# Fitting a minibinder to a winged helix protein

The binder covers two adjoining patches on its target, a winged helix DNA-binding protein from Sphingomonadales. One is mostly helical and exposes nonpolar side chains among a few polar ones. The other lies along strands, where arginines mix with small hydrophobic residues.

Target sequence: MADRASDYASIPTFAPIGSASAPVGASPVHASQVRDLLRARRIRADFLPGDLFADPAWDMLLDLLAAQLEQERVSVSSLCIAAAVPPTTALRWIGTLTDKGLVVRQADPQDGRRVFIALAQEAADALIAWFGASRRYLAV

The 81-residue minibinder meets this surface mainly with its second and third helices.

Starting sequence: RNEYEEVAERDYKRYKEEFDKLPENDEEKRIAEAIFEEALEFIDSFKDKYPDADEEEVEEFFKEAMEFFLSELKELLKKLR

Backbone model:
Amino acid sequence: MADRASDYASIPTFAPIGSASAPVGASPVHASQVRDLLRARRIRADFLPGDLFADPAWDMLLDLLAAQLEQERVSVSSLCIAAAVPPTTALRWIGTLTDKGLVVRQADPQDGRRVFIALAQEAADALIAWFGASRRYLAV
Amino acid sequence: RNEYEEVAERDYKRYKEEFDKLPENDEEKRIAEAIFEEALEFIDSFKDKYPDADEEEVEEFFKEAMEFFLSELKELLKKLR
């Protein structure tokens, strides 16, 4: 079993660093919080016509953040499903997010040849900062 | 027969040729074959979700998917060289 996948698929990579507390100046973001946000957006269709709402870029970025926090890799097909738009539209958004430097391709030509999509570091940091800032508007 | 079978045969031959002409050695051939197979798996994963797509929609889907993975192959080969 080659170890090059450990940069993307190493199961323990994230857990020790952020598991105990939030040493950075904000509470840590948990995958369940990100998944709850995605679920809240999805259930709008139970109450309003669901075809009024589409934000594939946002949904892709949140799905990638949740997967990163879960230490899961995201295939192109899985990400397109998360976008909840036709797949040709989803592929174009992946291209746009790549061109803007928000996502990166994760293909290892020597060990793993499948294409996975991950957040660029700047995008992951921005999304985590967004969660920190947005909590004060949701405070109870 | 369905629209996917007709479009898939036509697009398969076209894109197989495009993928096959890019490698310059055996390692690159293996990579190209793996990414071509991933593209086919991607396309197949969505066929059941869109059974009512007409021929033009199926053709657009196949072309967009194959162009995406062809672009990925070109970038990978560039990094190897």
């Amino acid at each position: 079993m080659a170890d090059r996948a450990s940069d993307y698929a190493s199961i323990p990579t994230f857990a020790p660093i952020g598991s105990a507390s939030a040493p950075v100046g904000a509470s840590p973001v948990h995958a369940s919080q990100v998944r709850d946000l995605l679920r809240a957006r999805r259930i709008r269709a139970d109450f309003l016509p669901g075809d009024l709402f589409a934000d594939p870029a946002w949904d892709m970025l949140l799905d990638l953040l949740a997967a990163q926090l879960e230490q899961e890799r995201v295939s192109v097909s899985s990400l397109c499903i998360a976008a909840a738009v036709p797949p040709t539209t989803a592929l174009r958004w992946i291209g746009t997010l790549t061109d803007k430097g928000l996502v990166v391709r994760q293909a290892d030509p020597q060990d793993g040849r499948r294409v996975f999509i991950a957040l660029a570091q700047e995008a992951a940091d921005a999304l985590i900062a967004w969660f920190g800032a947005s909590r004060r508007y949701l405070a109870v | 027969r369905n629209e996917y079978e007709e479009v898939a045969e036509r697009d398969y031959k076209r894109y197989k040729e495009e993928f096959d002409k890019l490698p310059e050695n055996d390692e690159e051939k293996r990579i190209a074959e793996a990414i071509f197979e991933e593209a086919l798996e991607f396309i197949d994963s969505f066929k059941d979700k869109y059974p009512d797509a007409d021929e033009e929609e199926v053709e657009e889907f196949f072309k967009e998917a194959m162009e995406f993975f062809l672009s990925e192959l070109k970038e990978l080969l560039k990094k190897l060289r």

All structures here are predicted, and the binding outcomes are computed from them rather than measured. Each step makes one or more swaps in the parent sequence, the best binder so far, and is compared with that parent.

## 1. Positions 49, 61 and 76

The swaps are lysine 49 to arginine, phenylalanine 61 to leucine and leucine 76 to glutamate. Lys49 grazes target Ile81, Phe61 rests on target Pro87 and Thr88, and Leu76 meets target Ala107.

Predicted affinity is higher, and all three are carried forward. Arg49 lies more fully against Ile81, Leu61 keeps both partners, and Glu76 only brushes Ala107. Binder Phe42 also reaches target Pro87. Packing on the helical patch may improve, but no single swap can take the credit.

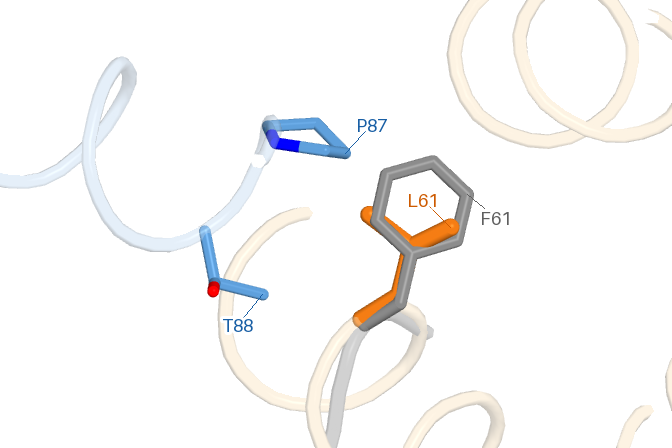
Phenylalanine 61 to leucine beside target Pro87 and Thr88, with the old side chain gray, the new one orange and target residues blue. Only one of the repeated predictions is pictured each time, with dashes for its possible hydrogen bonds; only those that persist from model to model count as bonds in the text.

## 2. Position 38

In helix 2 we swap glutamate 38 to asparagine. Glu38 lies against target Arg114 and Val115 and hydrogen bonds to the latter's backbone.

The swap is predicted to be advantageous and is kept. Asn38 bonds instead to the backbone of target Gly112 and Arg113. Its short amide can both donate and accept hydrogen bonds, which probably suits this stretch of backbone.

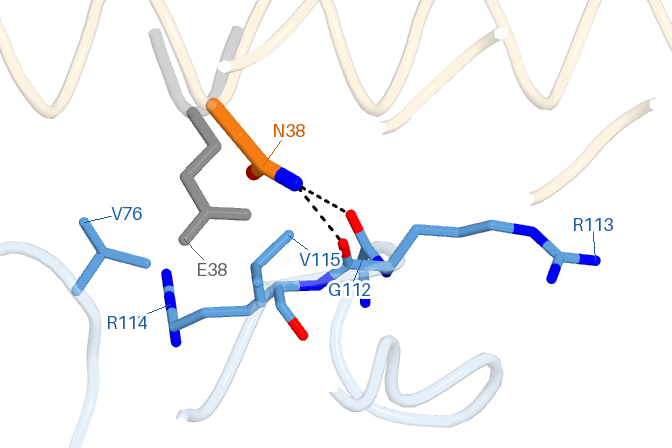
Glutamate 38 to asparagine near target Gly112, Arg113, Arg114 and Val115.

## 3. Position 75

This step swaps glutamate 75 to arginine. Glu75, in helix 3, has no consistent contact with the target.

The swap is predicted to be tolerated, with little change, and the parent sequence stays. Arg75 leans on target Arg105, where repulsion between like charges may offset the added packing.

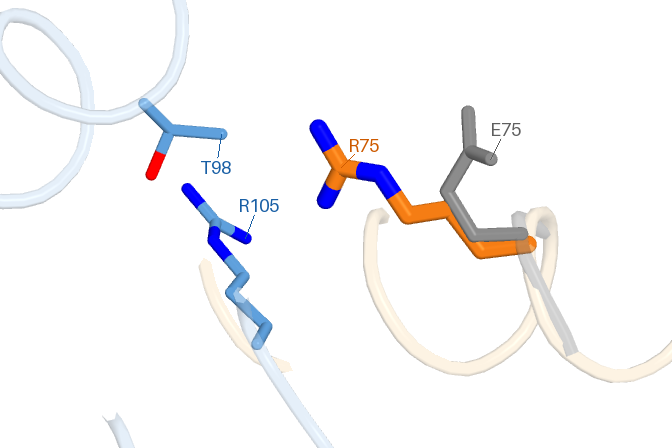
Glutamate 75 to arginine with target Thr98 and Arg105.

## 4. Positions 35 and 75

Here isoleucine 35 to tyrosine accompanies glutamate 75 to arginine. Ile35, in helix 2, skims target Arg113, while Glu75 has no regular partner.

The pair is expected to help, and both enter the parent sequence. Tyr35 lies against target Ala107 and Arg113, and Arg75 sits near target Arg105. Since Arg75 alone changes little, the tyrosine likely supplies the gain, its broad ring covering more of the strand patch.

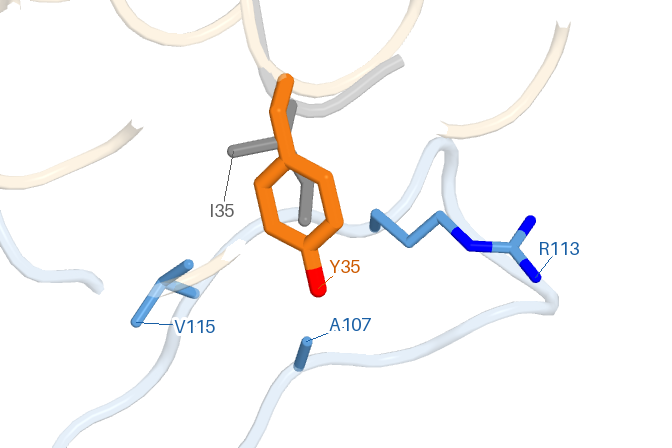
Isoleucine 35 to tyrosine with target Ala107, Arg113 and Val115.

## 5. Positions 49, 50 and 71

We swap arginine 49 to lysine, tyrosine 50 to phenylalanine and serine 71 to threonine. Arg49 contacts target Ile81, and Ser71 grazes target Arg105. Tyr50, in a loop, rests on target Pro87 and hydrogen bonds to the backbone of target Val85.

Predicted affinity is lower, so the swaps are dropped. Lys49 and Thr71 keep the old contacts, and Phe50 still meets Pro87 but lacks the hydroxyl for the backbone bond. That loss is a plausible cause, though it is not isolated.

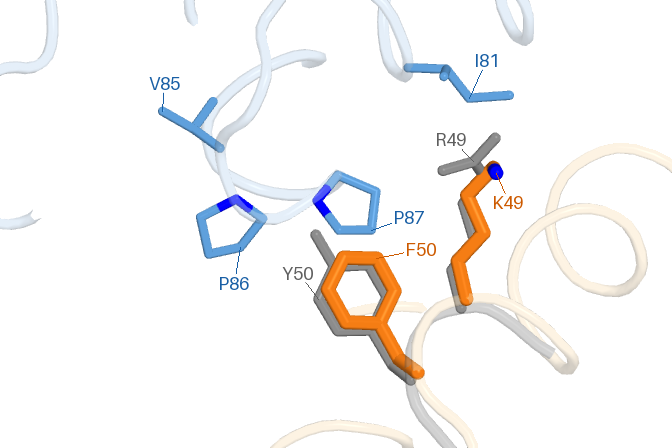
Tyrosine 50 to phenylalanine and arginine 49 to lysine near target Ile81, Val85 and Pro87.

## 6. Position 43

The swap is isoleucine 43 to phenylalanine, at a helix 2 site with no lasting target contact.

It is expected to hurt and is not kept. Phe43 finds no partner either, while binder Tyr35, Phe42 and Phe69 lose contact with target Ala107, Pro87 and Val76, respectively. The larger ring may disturb how the binder's own helices fit together.

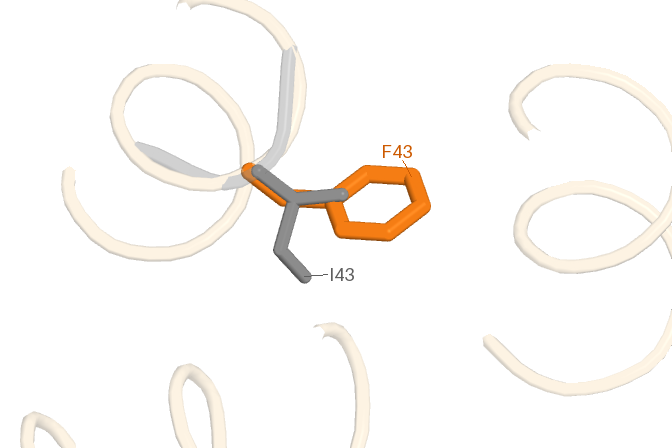
Isoleucine 43 to phenylalanine, with no target residue near enough to draw.

## 7. Positions 34, 60 and 64

This step combines alanine 34 to glutamate, glutamate 60 to glutamine and glutamate 64 to histidine. Ala34 touches target Arg113. Both glutamates, in helix 3, contact target Thr88 and form salt bridges with target Arg92.

Predicted affinity is much lower, and the parent sequence stands. Glu34 gains a salt bridge with Arg113, but both bridges to Arg92 vanish. The new ion pair probably cannot make up for them.

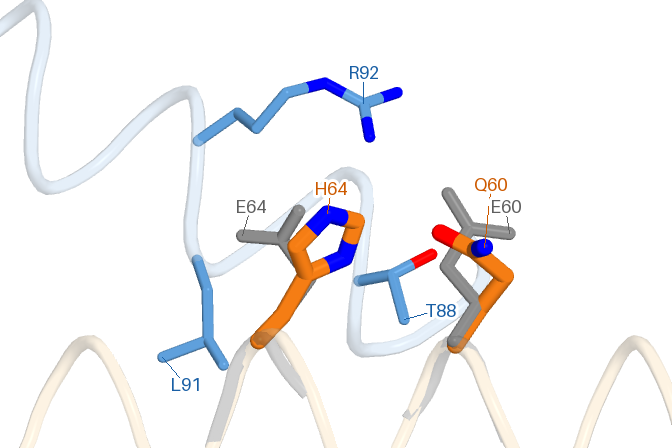
Glutamate 64 to histidine and glutamate 60 to glutamine with target Thr88, Leu91 and Arg92.

## 8. Positions 50, 61 and 64

The swaps are tyrosine 50 to arginine, leucine 61 to phenylalanine and glutamate 64 to aspartate. Tyr50 engages target Val85 and Pro87, Leu61 covers target Pro87 and Thr88, and Glu64 meets target Thr88 and Arg92.

The set is predicted to be severely damaging and is discarded. No reliable bound arrangement emerges, so contacts cannot explain the result. Losing the tyrosine ring and shortening the acid's reach could both contribute.

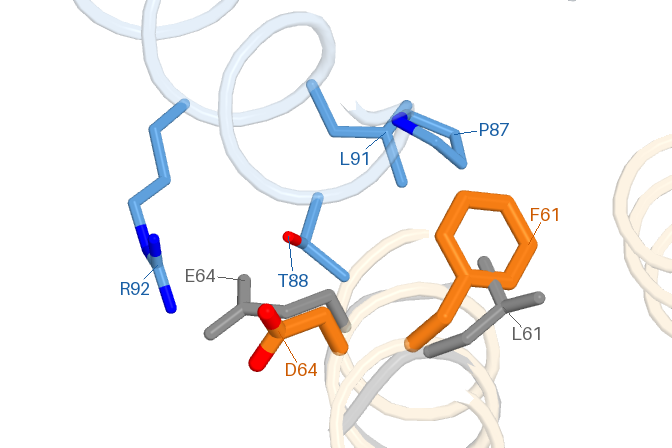
Glutamate 64 to aspartate and leucine 61 to phenylalanine, overlaid on the parent's pose, with target Pro87, Thr88 and Arg92.

## 9. Positions 38, 49 and 72

We swap asparagine 38 to serine, arginine 49 to lysine and glutamate 72 to methionine. Asn38 bonds to the target backbone at Gly112 and Arg113, Arg49 touches target Ile81, and Glu72 forms a salt bridge with target Arg105.

These are expected to hurt greatly, and none is kept. Ser38 bonds to the backbone of target Val115 instead, Lys49 stays on Ile81, and uncharged Met72 loses the bridge. Binder Ile31 and Tyr35 also leave Arg113, suggesting a poorer fit across the strands.

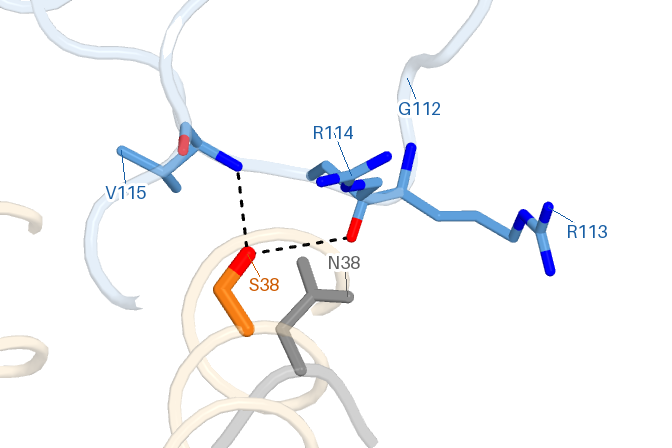
Asparagine 38 to serine near target Gly112, Arg113, Arg114 and Val115.

## 10. Position 34

Next comes alanine 34 to glycine, in helix 2. The alanine sits against target Arg113.

Predicted affinity is lower, so alanine stays. Gly34 scarcely reaches Arg113, binder Ile31 loses it, and binder Tyr35 and Asn38 shift contacts toward target Val115. The methyl group may help seat this region, and glycine may also loosen the helix.

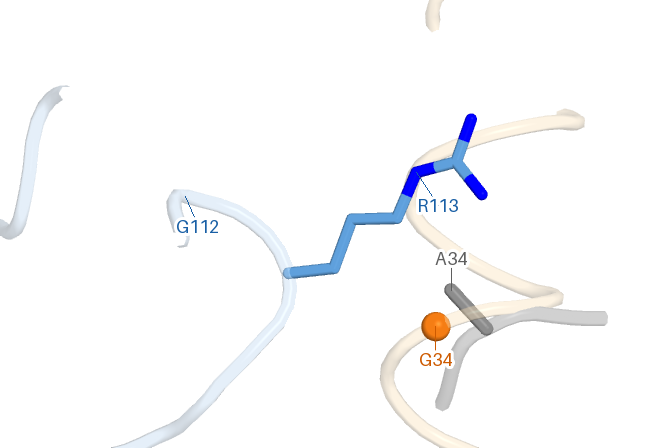
Alanine 34 to glycine beside target Gly112 and Arg113.

## 11. Positions 49, 64 and 76

The swaps are arginine 49 to phenylalanine, glutamate 64 to glutamine and glutamate 76 to asparagine. Arg49 meets target Ile81, and Glu64 pairs with target Arg92. In the current parent, Glu76 forms a salt bridge with target Arg113.

The combination is predicted to be highly damaging and is set aside. Phe49 retains Ile81, Gln64 touches target Thr88, and Asn76 bonds to the backbone of target Gly112. Both salt bridges are gone, and neutral amides are probably poor substitutes beside these arginines.

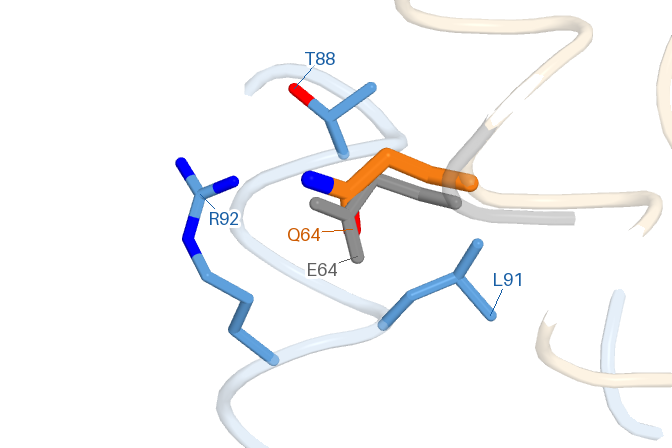
Glutamate 64 to glutamine with target Thr88, Leu91 and Arg92.

## 12. Positions 26, 46 and 49

Along helix 2 we swap aspartate 26 to glutamate, phenylalanine 46 to tyrosine and arginine 49 to lysine. Asp26 has no stable target partner. Phe46 covers target Ser77, Cys80, Ile81 and Pro87, sharing Ile81 with Arg49.

Predicted affinity is far lower, leaving the parent sequence unchanged. The variant cannot be placed with confidence, so its contacts are unknown. One possibility is that the Tyr46 hydroxyl is costly to bury in this largely nonpolar site.

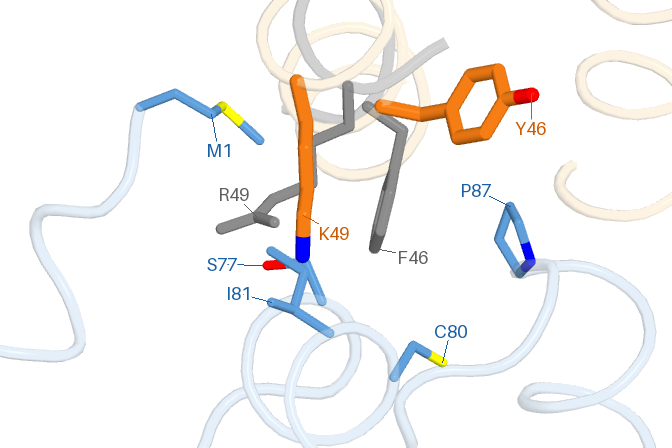
Phenylalanine 46 to tyrosine and arginine 49 to lysine near target Ser77, Cys80, Ile81 and Pro87.

## 13. Positions 68, 72 and 76

In helix 3 we swap phenylalanine 68 to tyrosine, glutamate 72 to arginine and glutamate 76 to threonine. Phe68 lies on target Val76, Leu91 and Arg105. Glu72 and Glu76 pair with target Arg105 and Arg113, respectively.

The swaps are expected to hurt badly and are dropped. With no dependable model of the complex, we can only infer a cause: two acids disappear, a positive charge arrives near Arg105, and a hydroxyl enters a hydrophobic site.

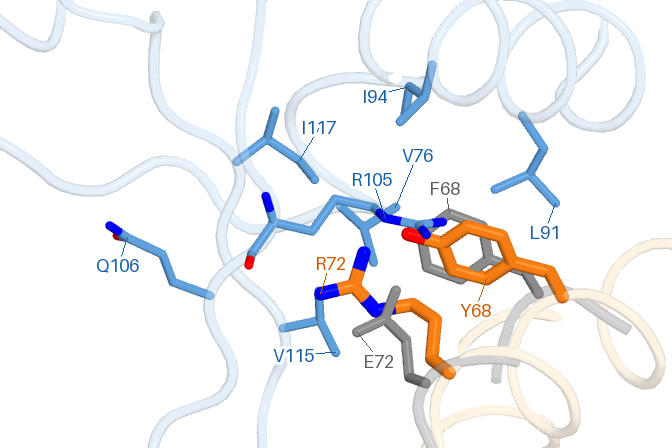
Phenylalanine 68 to tyrosine and glutamate 72 to arginine, overlaid on the parent's pose, with target Val76, Leu91 and Arg105.

## 14. Positions 42 and 46

This step pairs phenylalanine 42 to valine with phenylalanine 46 to tyrosine. Both rings contact target Ser77, Cys80 and Pro87. Phe42 also reaches target Val76 and Leu91, and Phe46 reaches target Ile81.

Predicted affinity is much lower, so both phenylalanines stay. The binder's placement becomes uncertain. Valine may leave a cavity while tyrosine adds unwanted polarity, but their effects cannot be separated.

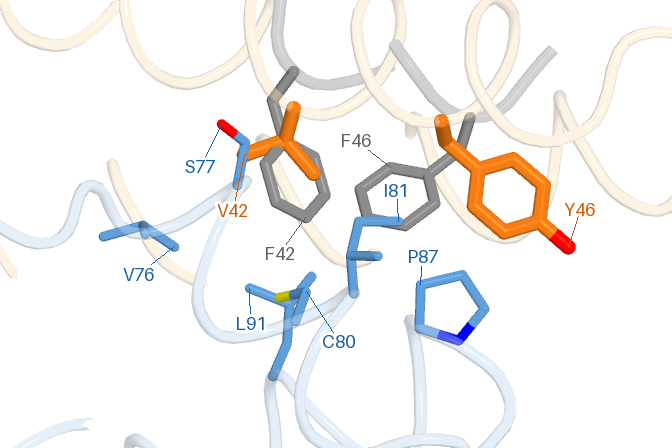
Phenylalanine 42 to valine and phenylalanine 46 to tyrosine with target Val76, Cys80, Ile81 and Leu91.

## 15. Positions 42 and 61

The swaps are phenylalanine 42 to tyrosine and leucine 61 to tyrosine. Phe42 spans the helical patch, including target Val76, Cys80 and Leu91, while Leu61 covers target Pro87 and Thr88.

The pair is predicted to be very damaging and is rejected. There is no trustworthy bound structure to inspect, but extra bulk and polarity may fit poorly at either site.

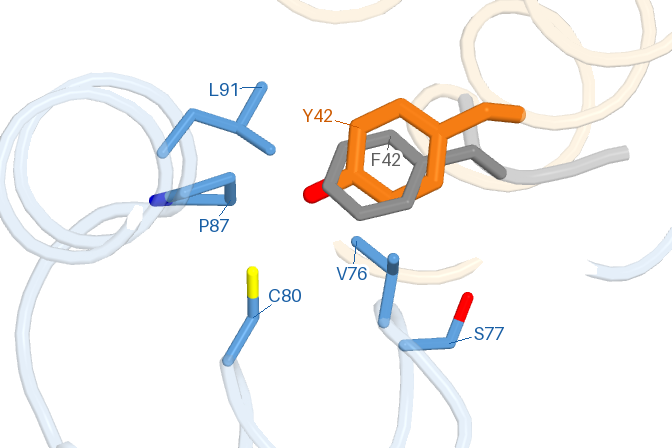
Phenylalanine 42 to tyrosine among target Val76, Ser77, Cys80, Pro87 and Leu91.

## 16. Position 71

We swap serine 71 to aspartate. Ser71, in helix 3, lightly touches target Arg105.

Predicted affinity is about the same, and the parent sequence is retained. Asp71 forms a salt bridge with Arg105. It may add little because binder Glu72 already pairs with that arginine.

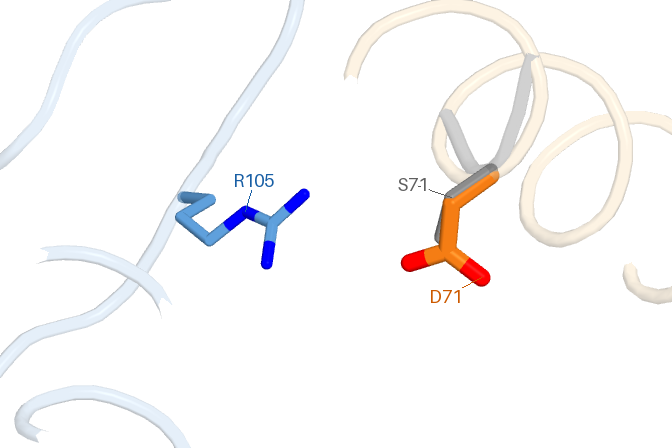
Serine 71 to aspartate beside target Arg105.

## 17. Positions 68 and 76

Here phenylalanine 68 to histidine joins glutamate 76 to serine. Phe68 contacts target Val76, Leu91 and Arg105, and binder Glu76 pairs with target Arg113.

The swaps are expected to hurt severely, and neither is kept. The modelled complex is too uncertain to read contacts from. A smaller, more polar ring and the loss of an acid are both plausible causes.

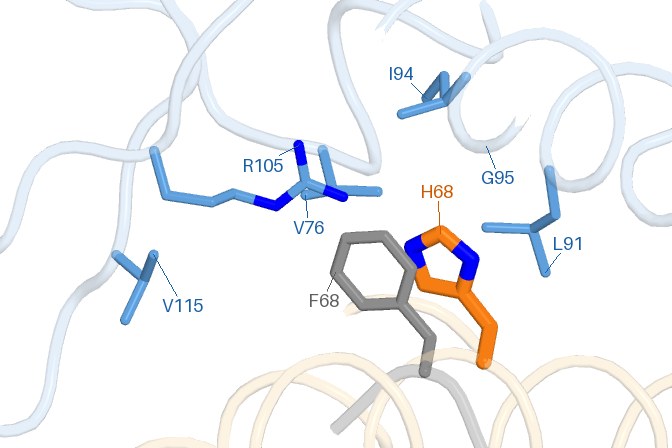
Phenylalanine 68 to histidine near target Val76, Leu91, Ile94 and Arg105.

## 18. Positions 6, 45 and 79

The swaps are glutamate 6 to arginine, serine 45 to valine and lysine 79 to glutamate. Ser45, in helix 2, grazes target Ser77. Glu6 in helix 1 and Lys79 in helix 3 make no persistent target contact.

Predicted affinity is higher, and all three are kept. Val45 settles against Ser77, and binder Arg75 gains a hydrogen bond to the backbone of target Arg105. Arg6 and Glu79 remain without target partners. Valine's added packing is a plausible reason, though the charge swaps could act indirectly.

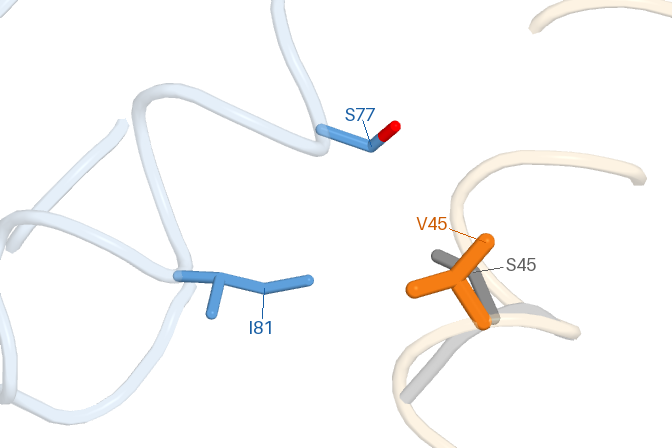
Serine 45 to valine with target Ser77 and Ile81.

## What this target wants from a binder

The best design carries the swaps from steps 1, 2, 4 and 18. Its predicted affinity is much higher than that of the starting design, and its interface is modelled with confidence.

Final sequence: RNEYERVAERDYKRYKEEFDKLPENDEEKRIAEAYFENALEFIDVFKDRYPDADEEEVEELFKEAMEFFLSELKRELKELR

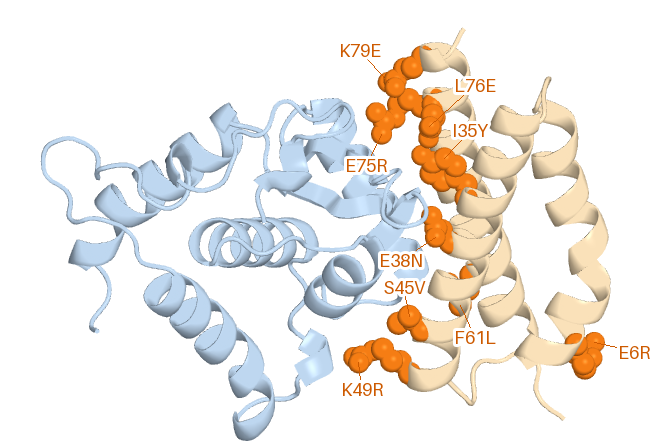
The final complex, with the target pale blue, the binder pale orange and side chains that differ from the start as orange spheres.

On the helical patch, the predictions favor a nonpolar center built from binder Phe42, Phe46 and Phe68, with Phe69 alongside. Binder Val45, Arg49, Tyr50 and Leu61 extend the packing around it.

On the strand patch, they favor alanine over glycine at binder position 34, a tyrosine ring at 35, and an asparagine at 38 that bonds to the target backbone. They also favor glutamates opposite the target's arginines: binder Glu60 and Glu64 for Arg92, Glu72 for Arg105, and Glu76 for Arg113.

The predictions argue against shrinking the central rings, making them polar or removing those glutamates, although this evidence comes from combined swaps. Extra bulk at binder position 43 is also disfavored, even without direct target contact. Finally, a new contact need not raise predicted affinity, as the extra salt bridge to target Arg105 shows.